# Replacing side chains in a minibinder for YhcF

The target is YhcF, a GntR-family DNA-binding transcriptional regulator from Arcanobacterium phocae.

Target sequence: MESEPHIIVIDNSQNALPPYKQIRSQVASMIVAGHLSSGHVLPTIRDLARDLRLAPGTITRAYKELEAEGLVVMAGRRGTMVAETIPENIRVPDEIDQKARDIIEVAKELDFPIERLAAHLRLLARQT

Starting binder: EEEEEEEEEEEREEEAEEYFEAKMKEYVKKFRKVDDKDEAFLLVSKMEEAYRKVMSLVSDKNKKRRRYFRREFRELVREAREEGGEKSLILI

Every structure here is computed, and every effect on binding is a model's prediction, not a measurement.

1. The binder changes glutamate 49 to valine and glutamate 86 to arginine. Glu49, on its second helix, has no lasting target contact, while Glu86, in a loop, pairs backbones with target Asn12 and rests against target Ser13. The variant underperforms in silico, so the starting design remains the incumbent, the best so far. The model cannot place the variant reliably, and neither replacement can be blamed alone.

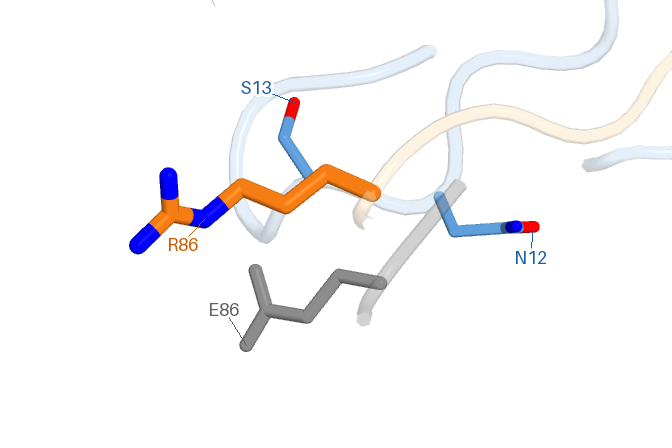
Glutamate 86 to arginine beside target Asn12 and Ser13, with the old side chain gray, the new one orange and target residues blue. In every panel, a dashed line is a polar contact in that particular model; the description keeps to bonds found in a majority of the models.

2. Two replacements fall on the binder's second helix: glutamate 48 to leucine and methionine 55 to asparagine. Glu48 lies against target His6 and Ile7 and hydrogen-bonds to the Ile7 backbone, while Met55 only grazes target Glu4. Computed binding goes down, and both are dropped. No dependable pose emerges. Leucine's side chain cannot hydrogen-bond, which may matter, but Asn55 could also contribute.

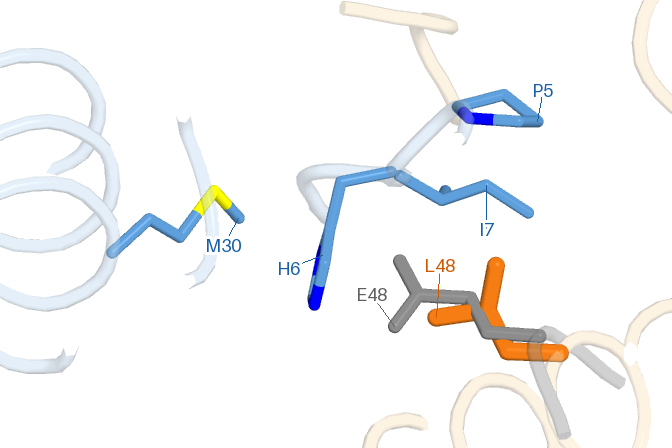
Glutamate 48 to leucine, with target Pro5, His6, Ile7 and Met30.

3. The binder changes glutamate 48 to glutamine, altering only the residue that meets target His6 and Ile7. The result is a predicted gain, and this variant becomes the incumbent. Gln48 stays against His6 and hydrogen-bonds to the target backbone at both Pro5 and Ile7. An amide can donate as well as accept hydrogen bonds, whereas a charged carboxylate only accepts, so glutamine probably suits this backbone better. The gain comes although binder Phe41 leaves target Gln26 and binder Lys87 leaves target Asp11.

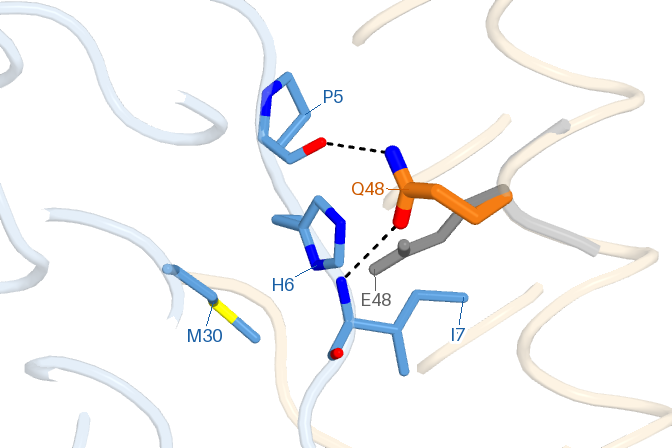
Glutamate 48 to glutamine, with target Pro5, His6, Ile7 and Met30.

4. On the binder's second helix, the replacement is leucine 42 to alanine. Leu42 has no consistent target contact in the incumbent. Predicted binding holds level, and leucine stays. Alanine finds no partner either, suggesting that the interface makes little use of this position.

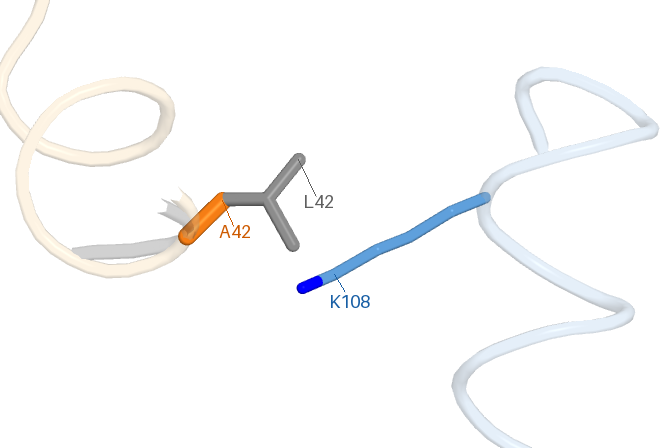
Leucine 42 to alanine near target Lys108, with the old binder overlaid on the new pose.

5. In the binder's strand, the replacement is serine 88 to asparagine. Ser88 pairs backbones with target Ile10 and hydrogen-bonds to target Asn12. This variant scores below the incumbent and is set aside. Asn88 keeps the backbone pairing and leans on target Leu52, but the bond to Asn12 is gone. Serine's short hydroxyl probably has a reach and angle that the longer amide cannot reproduce.

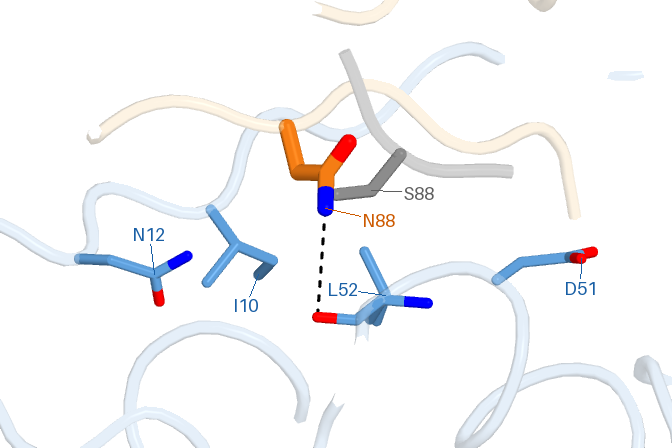
Serine 88 to asparagine, with target Ile10, Asn12, Asp51 and Leu52.

6. The loop before the binder's strand changes glutamate 83 to arginine and glutamate 86 to serine. Glu83 has no regular target partner, and Glu86 meets target Asn12 and Ser13. The predicted loss is large, so neither is kept. The model finds no trustworthy placement, leaving the cause open. This variant and variant 1 both remove Glu86, which hints that it matters, but each carries another replacement.

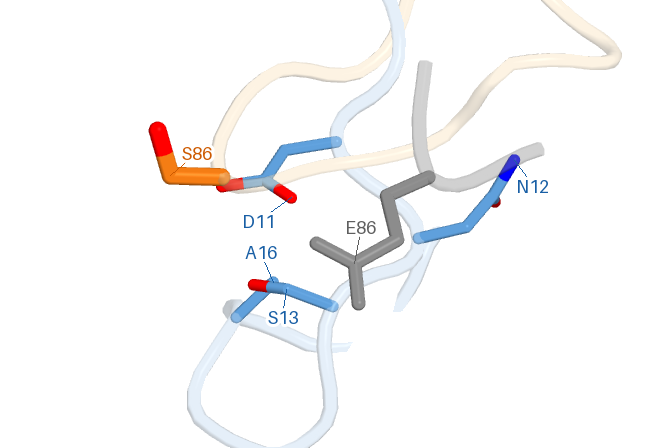
Glutamate 86 to serine, overlaid on the earlier pose, with target Asp11, Asn12, Ser13 and Ala16.

7. The binder changes serine 88 to proline, at the strand position bonded to target Ile10 and Asn12. It ranks lower in silico, and serine stays. Pro88 loses those bonds and merely brushes target Ile8, Val9 and Ile10. Binder Arg81 also loses its bond to the target Asp51 backbone, and binder Ile92 leaves target Val27. Proline has neither a backbone NH nor a hydroxyl, so it likely spoils both of serine's roles.

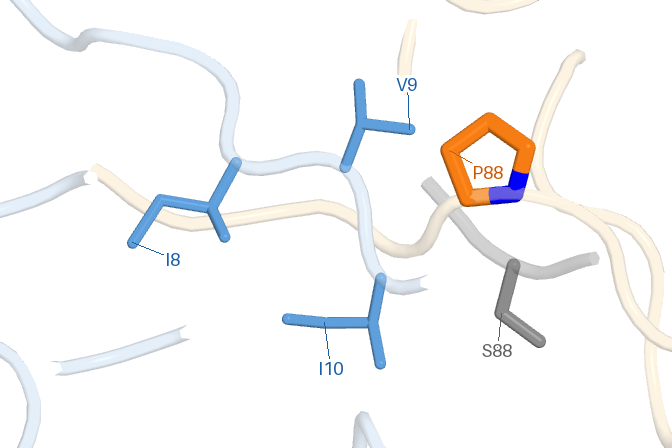
Serine 88 to proline near target Ile8, Val9 and Ile10, with the old binder overlaid on the new pose.

8. This variant changes binder serine 88 to tyrosine, again beside target Ile10 and Asn12. Computed binding falls, and the incumbent stands. The pose is too uncertain to read contacts from. Tyrosine has a hydroxyl, but holds it at the far end of a bulky ring. Together with asparagine and proline, it suggests that the site needs a small polar side chain on a backbone free to pair.

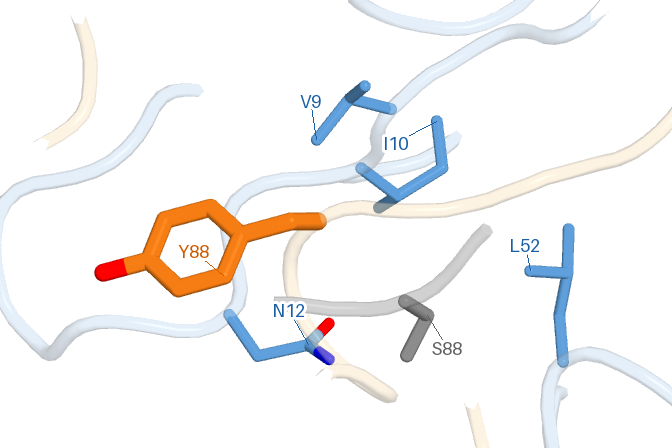
Serine 88 to tyrosine, overlaid on the earlier pose, with target Val9, Ile10, Asn12 and Leu52.

9. The binder's C-terminal residue changes, isoleucine 92 to valine. Ile92 nestles among target Ile8, Val27, Leu36 and Pro43, while its backbone bonds to target His6 and His40. The prediction is essentially unchanged, and isoleucine is retained. Val92 keeps the backbone bonds and the packing on Ile8 and Pro43, and leans on His6, but no longer reaches Val27 or Leu36. This pocket apparently tolerates a slightly smaller hydrophobic group.

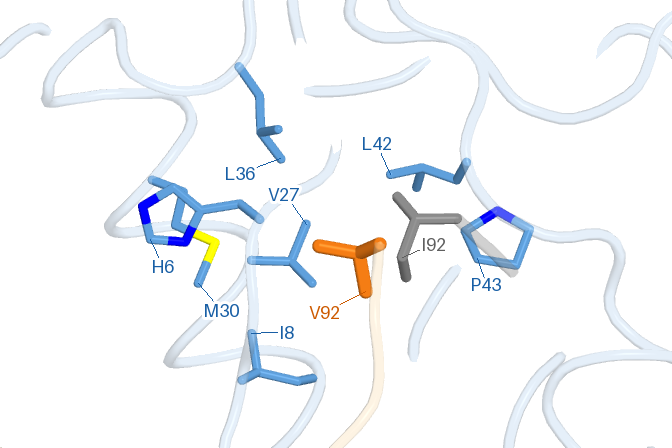
Isoleucine 92 to valine, with target His6, Ile8, Val27, Leu36 and Pro43 among the surrounding residues.

10. The binder changes lysine 37 to phenylalanine on its second helix and lysine 87 to phenylalanine in its strand. Lys37 skims target Asp11, and Lys87 skims target Val9, Ile10 and Asn12. The pair outperforms in silico and joins Gln48 in the new incumbent. Phe37 packs against Val9 and Asp11, Phe87 lies against Asp11, and the binder's Glu86 backbone gains a bond to Asn12. Rigid rings plausibly cover this stretch better than flexible lysines, even beside an acid, though the credit cannot be divided between them.

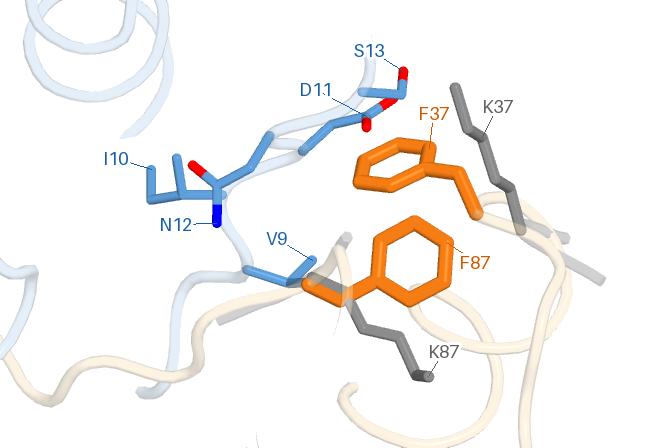
Lysine 37 to phenylalanine and lysine 87 to phenylalanine, along target Val9 through Ser13.

11. On the binder's third helix, the replacement is arginine 74 to lysine. Arg74 makes only glancing contact with target Pro5. The two designs rank about equally in silico, so arginine stays. Lys74 settles against Pro5 and binder Ile92 contacts target Leu36, but binder Leu91 slips off target Pro5 and Ile7. These small shifts may cancel out.

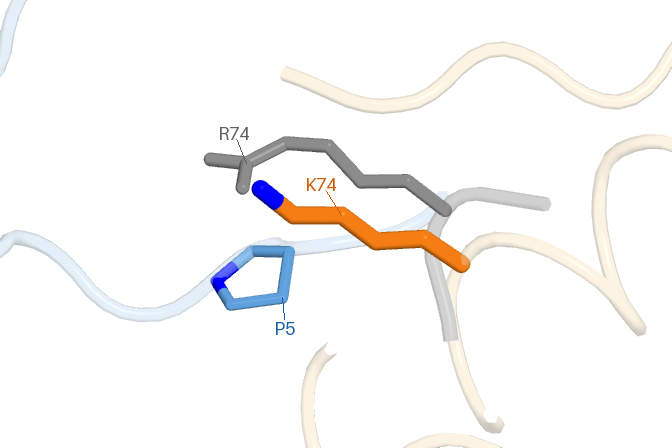
Arginine 74 to lysine beside target Pro5.

12. The binder changes isoleucine 92 to threonine. In the incumbent, Ile92 packs against target Ile8, Val27 and Pro43, with backbone bonds to target His6 and His40. Computed binding drops sharply, and the replacement is discarded. Thr92 adds hydrogen bonds to His40 and the His6 backbone, but keeps only Ile8 as a packing partner, and binder Arg81 stops packing on target Asp51. Valine is about the same size and was tolerated, so the likely problem is a hydroxyl in a hydrophobic pocket, which the extra bonds do not offset.

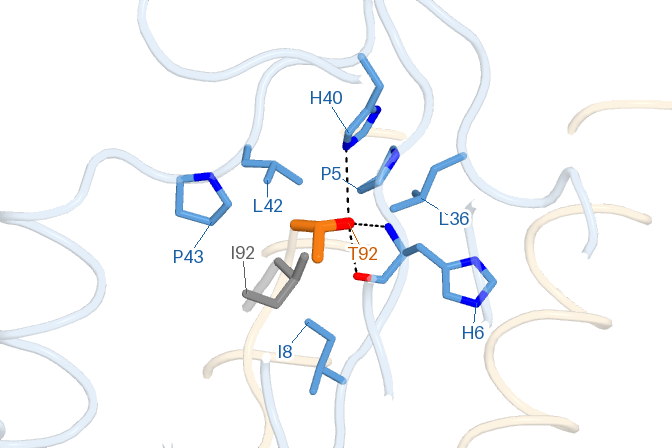
Isoleucine 92 to threonine, with target His6, Ile8, Leu36, His40 and Pro43 among its neighbors.

13. The replacement is binder arginine 74 to methionine, at the helix position just within reach of target Pro5. Predicted binding is much the same, and the incumbent carries on. Met74 rests on Pro5. Meanwhile target Glu4 swaps partners, leaving binder Tyr51, Arg66 and Arg70 for binder Gln48 and Arg52. Position 74 seems not to need a charge, and Glu4 seems able to accept different arrangements.

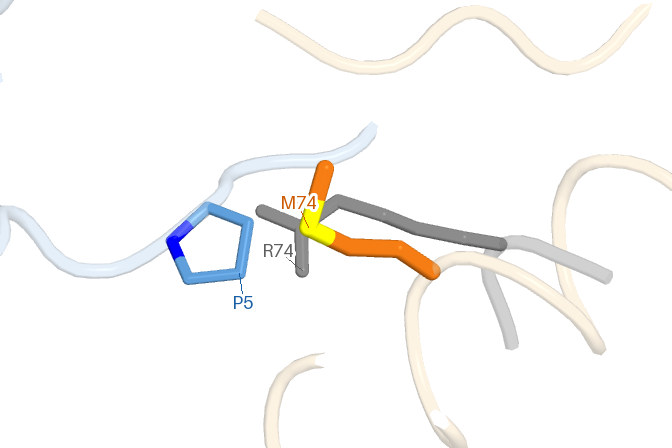
Arginine 74 to methionine beside target Pro5.

14. In the binder's strand, the replacement is isoleucine 90 to threonine. Ile90 pairs backbones with target Ile8 and packs against target Ile8, Leu48, Asp51 and Leu52. The variant scores above the incumbent and takes its place. Thr90 gives up packing on Ile8 and Leu48, but keeps the backbone pairing, stays against Asp51 and Leu52, and hydrogen-bonds to Asp51. Threonine's branched shape suits strands, and here its hydroxyl has a charged partner, which probably explains the contrast with position 92. Elsewhere, binder Phe31, Phe37 and Gly85 gain contacts with target Val9, Ile10 and Arg53, respectively. Binder Ile92 lets go of target Val27 and His40, and binder Arg70 of target Glu2.

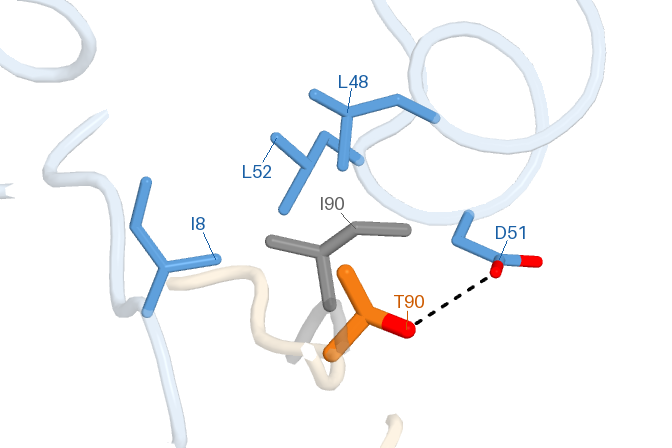
Isoleucine 90 to threonine, with target Ile8, Leu48, Asp51 and Leu52.

15. The binder's second helix changes methionine 55 to arginine. Met55 sits at the fringe of target Glu4. Computed binding shows no real change, so methionine stays. Arg55 packs against Glu4 and forms a salt bridge with it. That may add little because binder Arg66 and Arg70 already serve this acid.

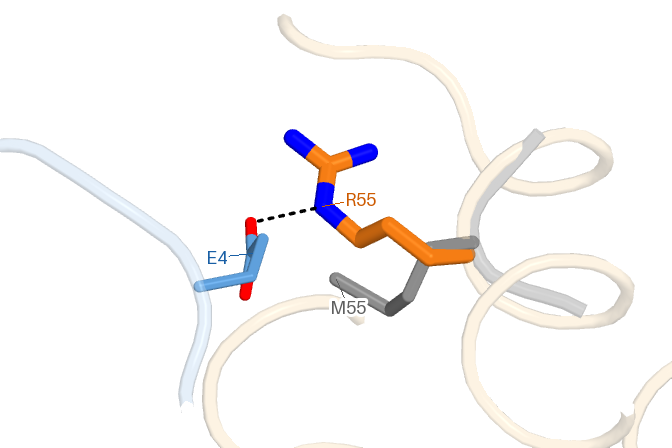
Methionine 55 to arginine beside target Glu4.

16. The binder's strand changes leucine 89 to methionine and leucine 91 to phenylalanine. Leu89 covers target Ile7 and Val9, and Leu91 covers target Pro5 and Ile7. This brings a predicted loss, and both leucines stay. The new side chains keep the same partners, but binder Met47 comes off Ile7. Target Glu4 trades binder Tyr51 and Arg66 for Arg52, and the binder's Arg81 backbone bonds to target Arg53. Crowding around Ile7 is possible, but the contacts do not settle the cause or single out either replacement.

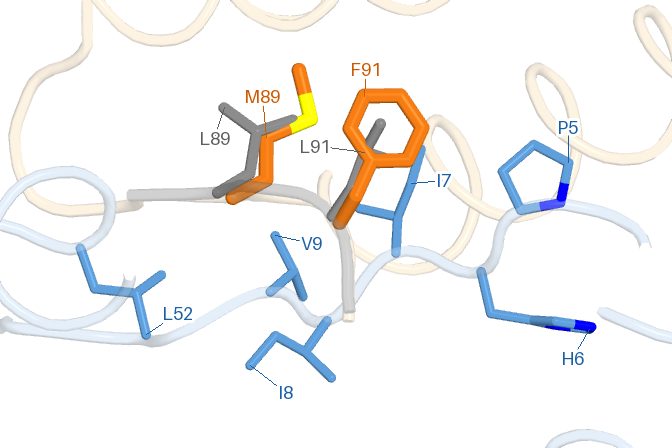
Leucine 89 to methionine and leucine 91 to phenylalanine, with target Pro5 through Val9 and Leu52.

17. On the binder's second helix, the replacement is arginine 52 to aspartate. Arg52 only brushes target His6. The charge reversal is a draw in silico and is not adopted. Asp52 is just as loosely engaged with His6, so charge here probably matters little.

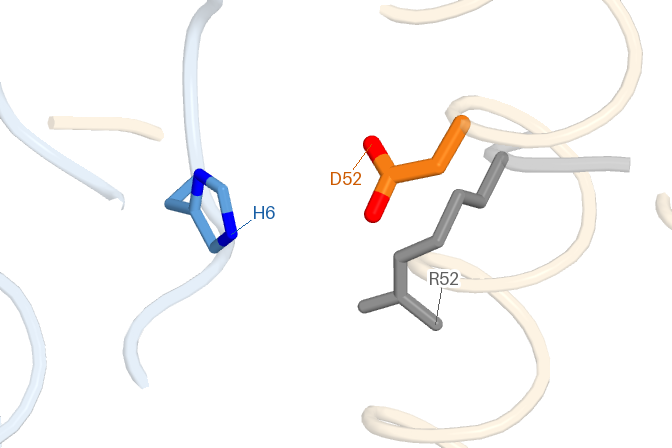
Arginine 52 to aspartate beside target His6.

18. The binder changes leucine 89 to isoleucine, at the strand position lying over target Ile7 and Val9. Predicted binding stays about even, and leucine is kept. Ile89 holds Ile7 but loses Val9. Binder Phe31, Phe37, Phe41 and Val44 also cover Val9, which may make that loss affordable.

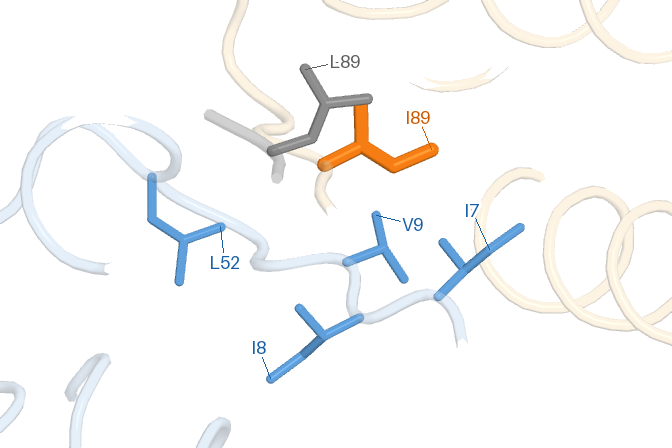
Leucine 89 to isoleucine, with target Ile7, Ile8, Val9 and Leu52.

The best design overall is variant 14, which carries Phe37, Gln48, Phe87 and Thr90. It ranks far above the start in silico, and its interface is predicted with confidence.

Final binder: EEEEEEEEEEEREEEAEEYFEAKMKEYVKKFRKVDDFDEAFLLVSKMQEAYRKVMSLVSDKNKKRRRYFRREFRELVREAREEGGEFSLTLI

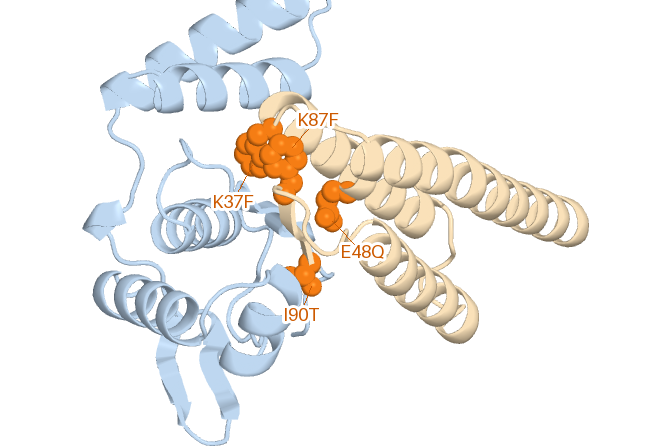
The whole final complex, with the target pale blue, the binder pale orange and side chains that differ from the start as orange spheres.

The predictions favor a binder that lays a strand along the target's strand from His6 to Asp11. Binder positions 88, 90 and 92 pair backbones with target Ile10, Ile8 and His6, and position 86 extends the pairing to Asn12. Their side chains have different needs. Position 88 does best with a small serine that reaches target Asn12, and position 90 with a threonine that bonds to target Asp51. Position 92 needs a hydrophobe, isoleucine or valine, for the pocket around target Ile8 and Pro43.

On the strand's other face, binder Leu89 and Leu91 join nonpolar helix residues, including Val44, Met47 and Phe73, in covering target Pro5, Ile7 and Val9. The model prefers glutamine at binder position 48, where an amide meets the target backbone, and phenylalanines at 37 and 87, tested only together, near target Asp11. The replacements tried singly at binder positions 42, 52, 55 and 74 make little predicted difference, even when they add a salt bridge.

The predictions argue against threonine at binder position 92, against proline or larger side chains at 88, and against combining Met89 with Phe91. They also suggest caution with binder Glu86, although it was never replaced alone.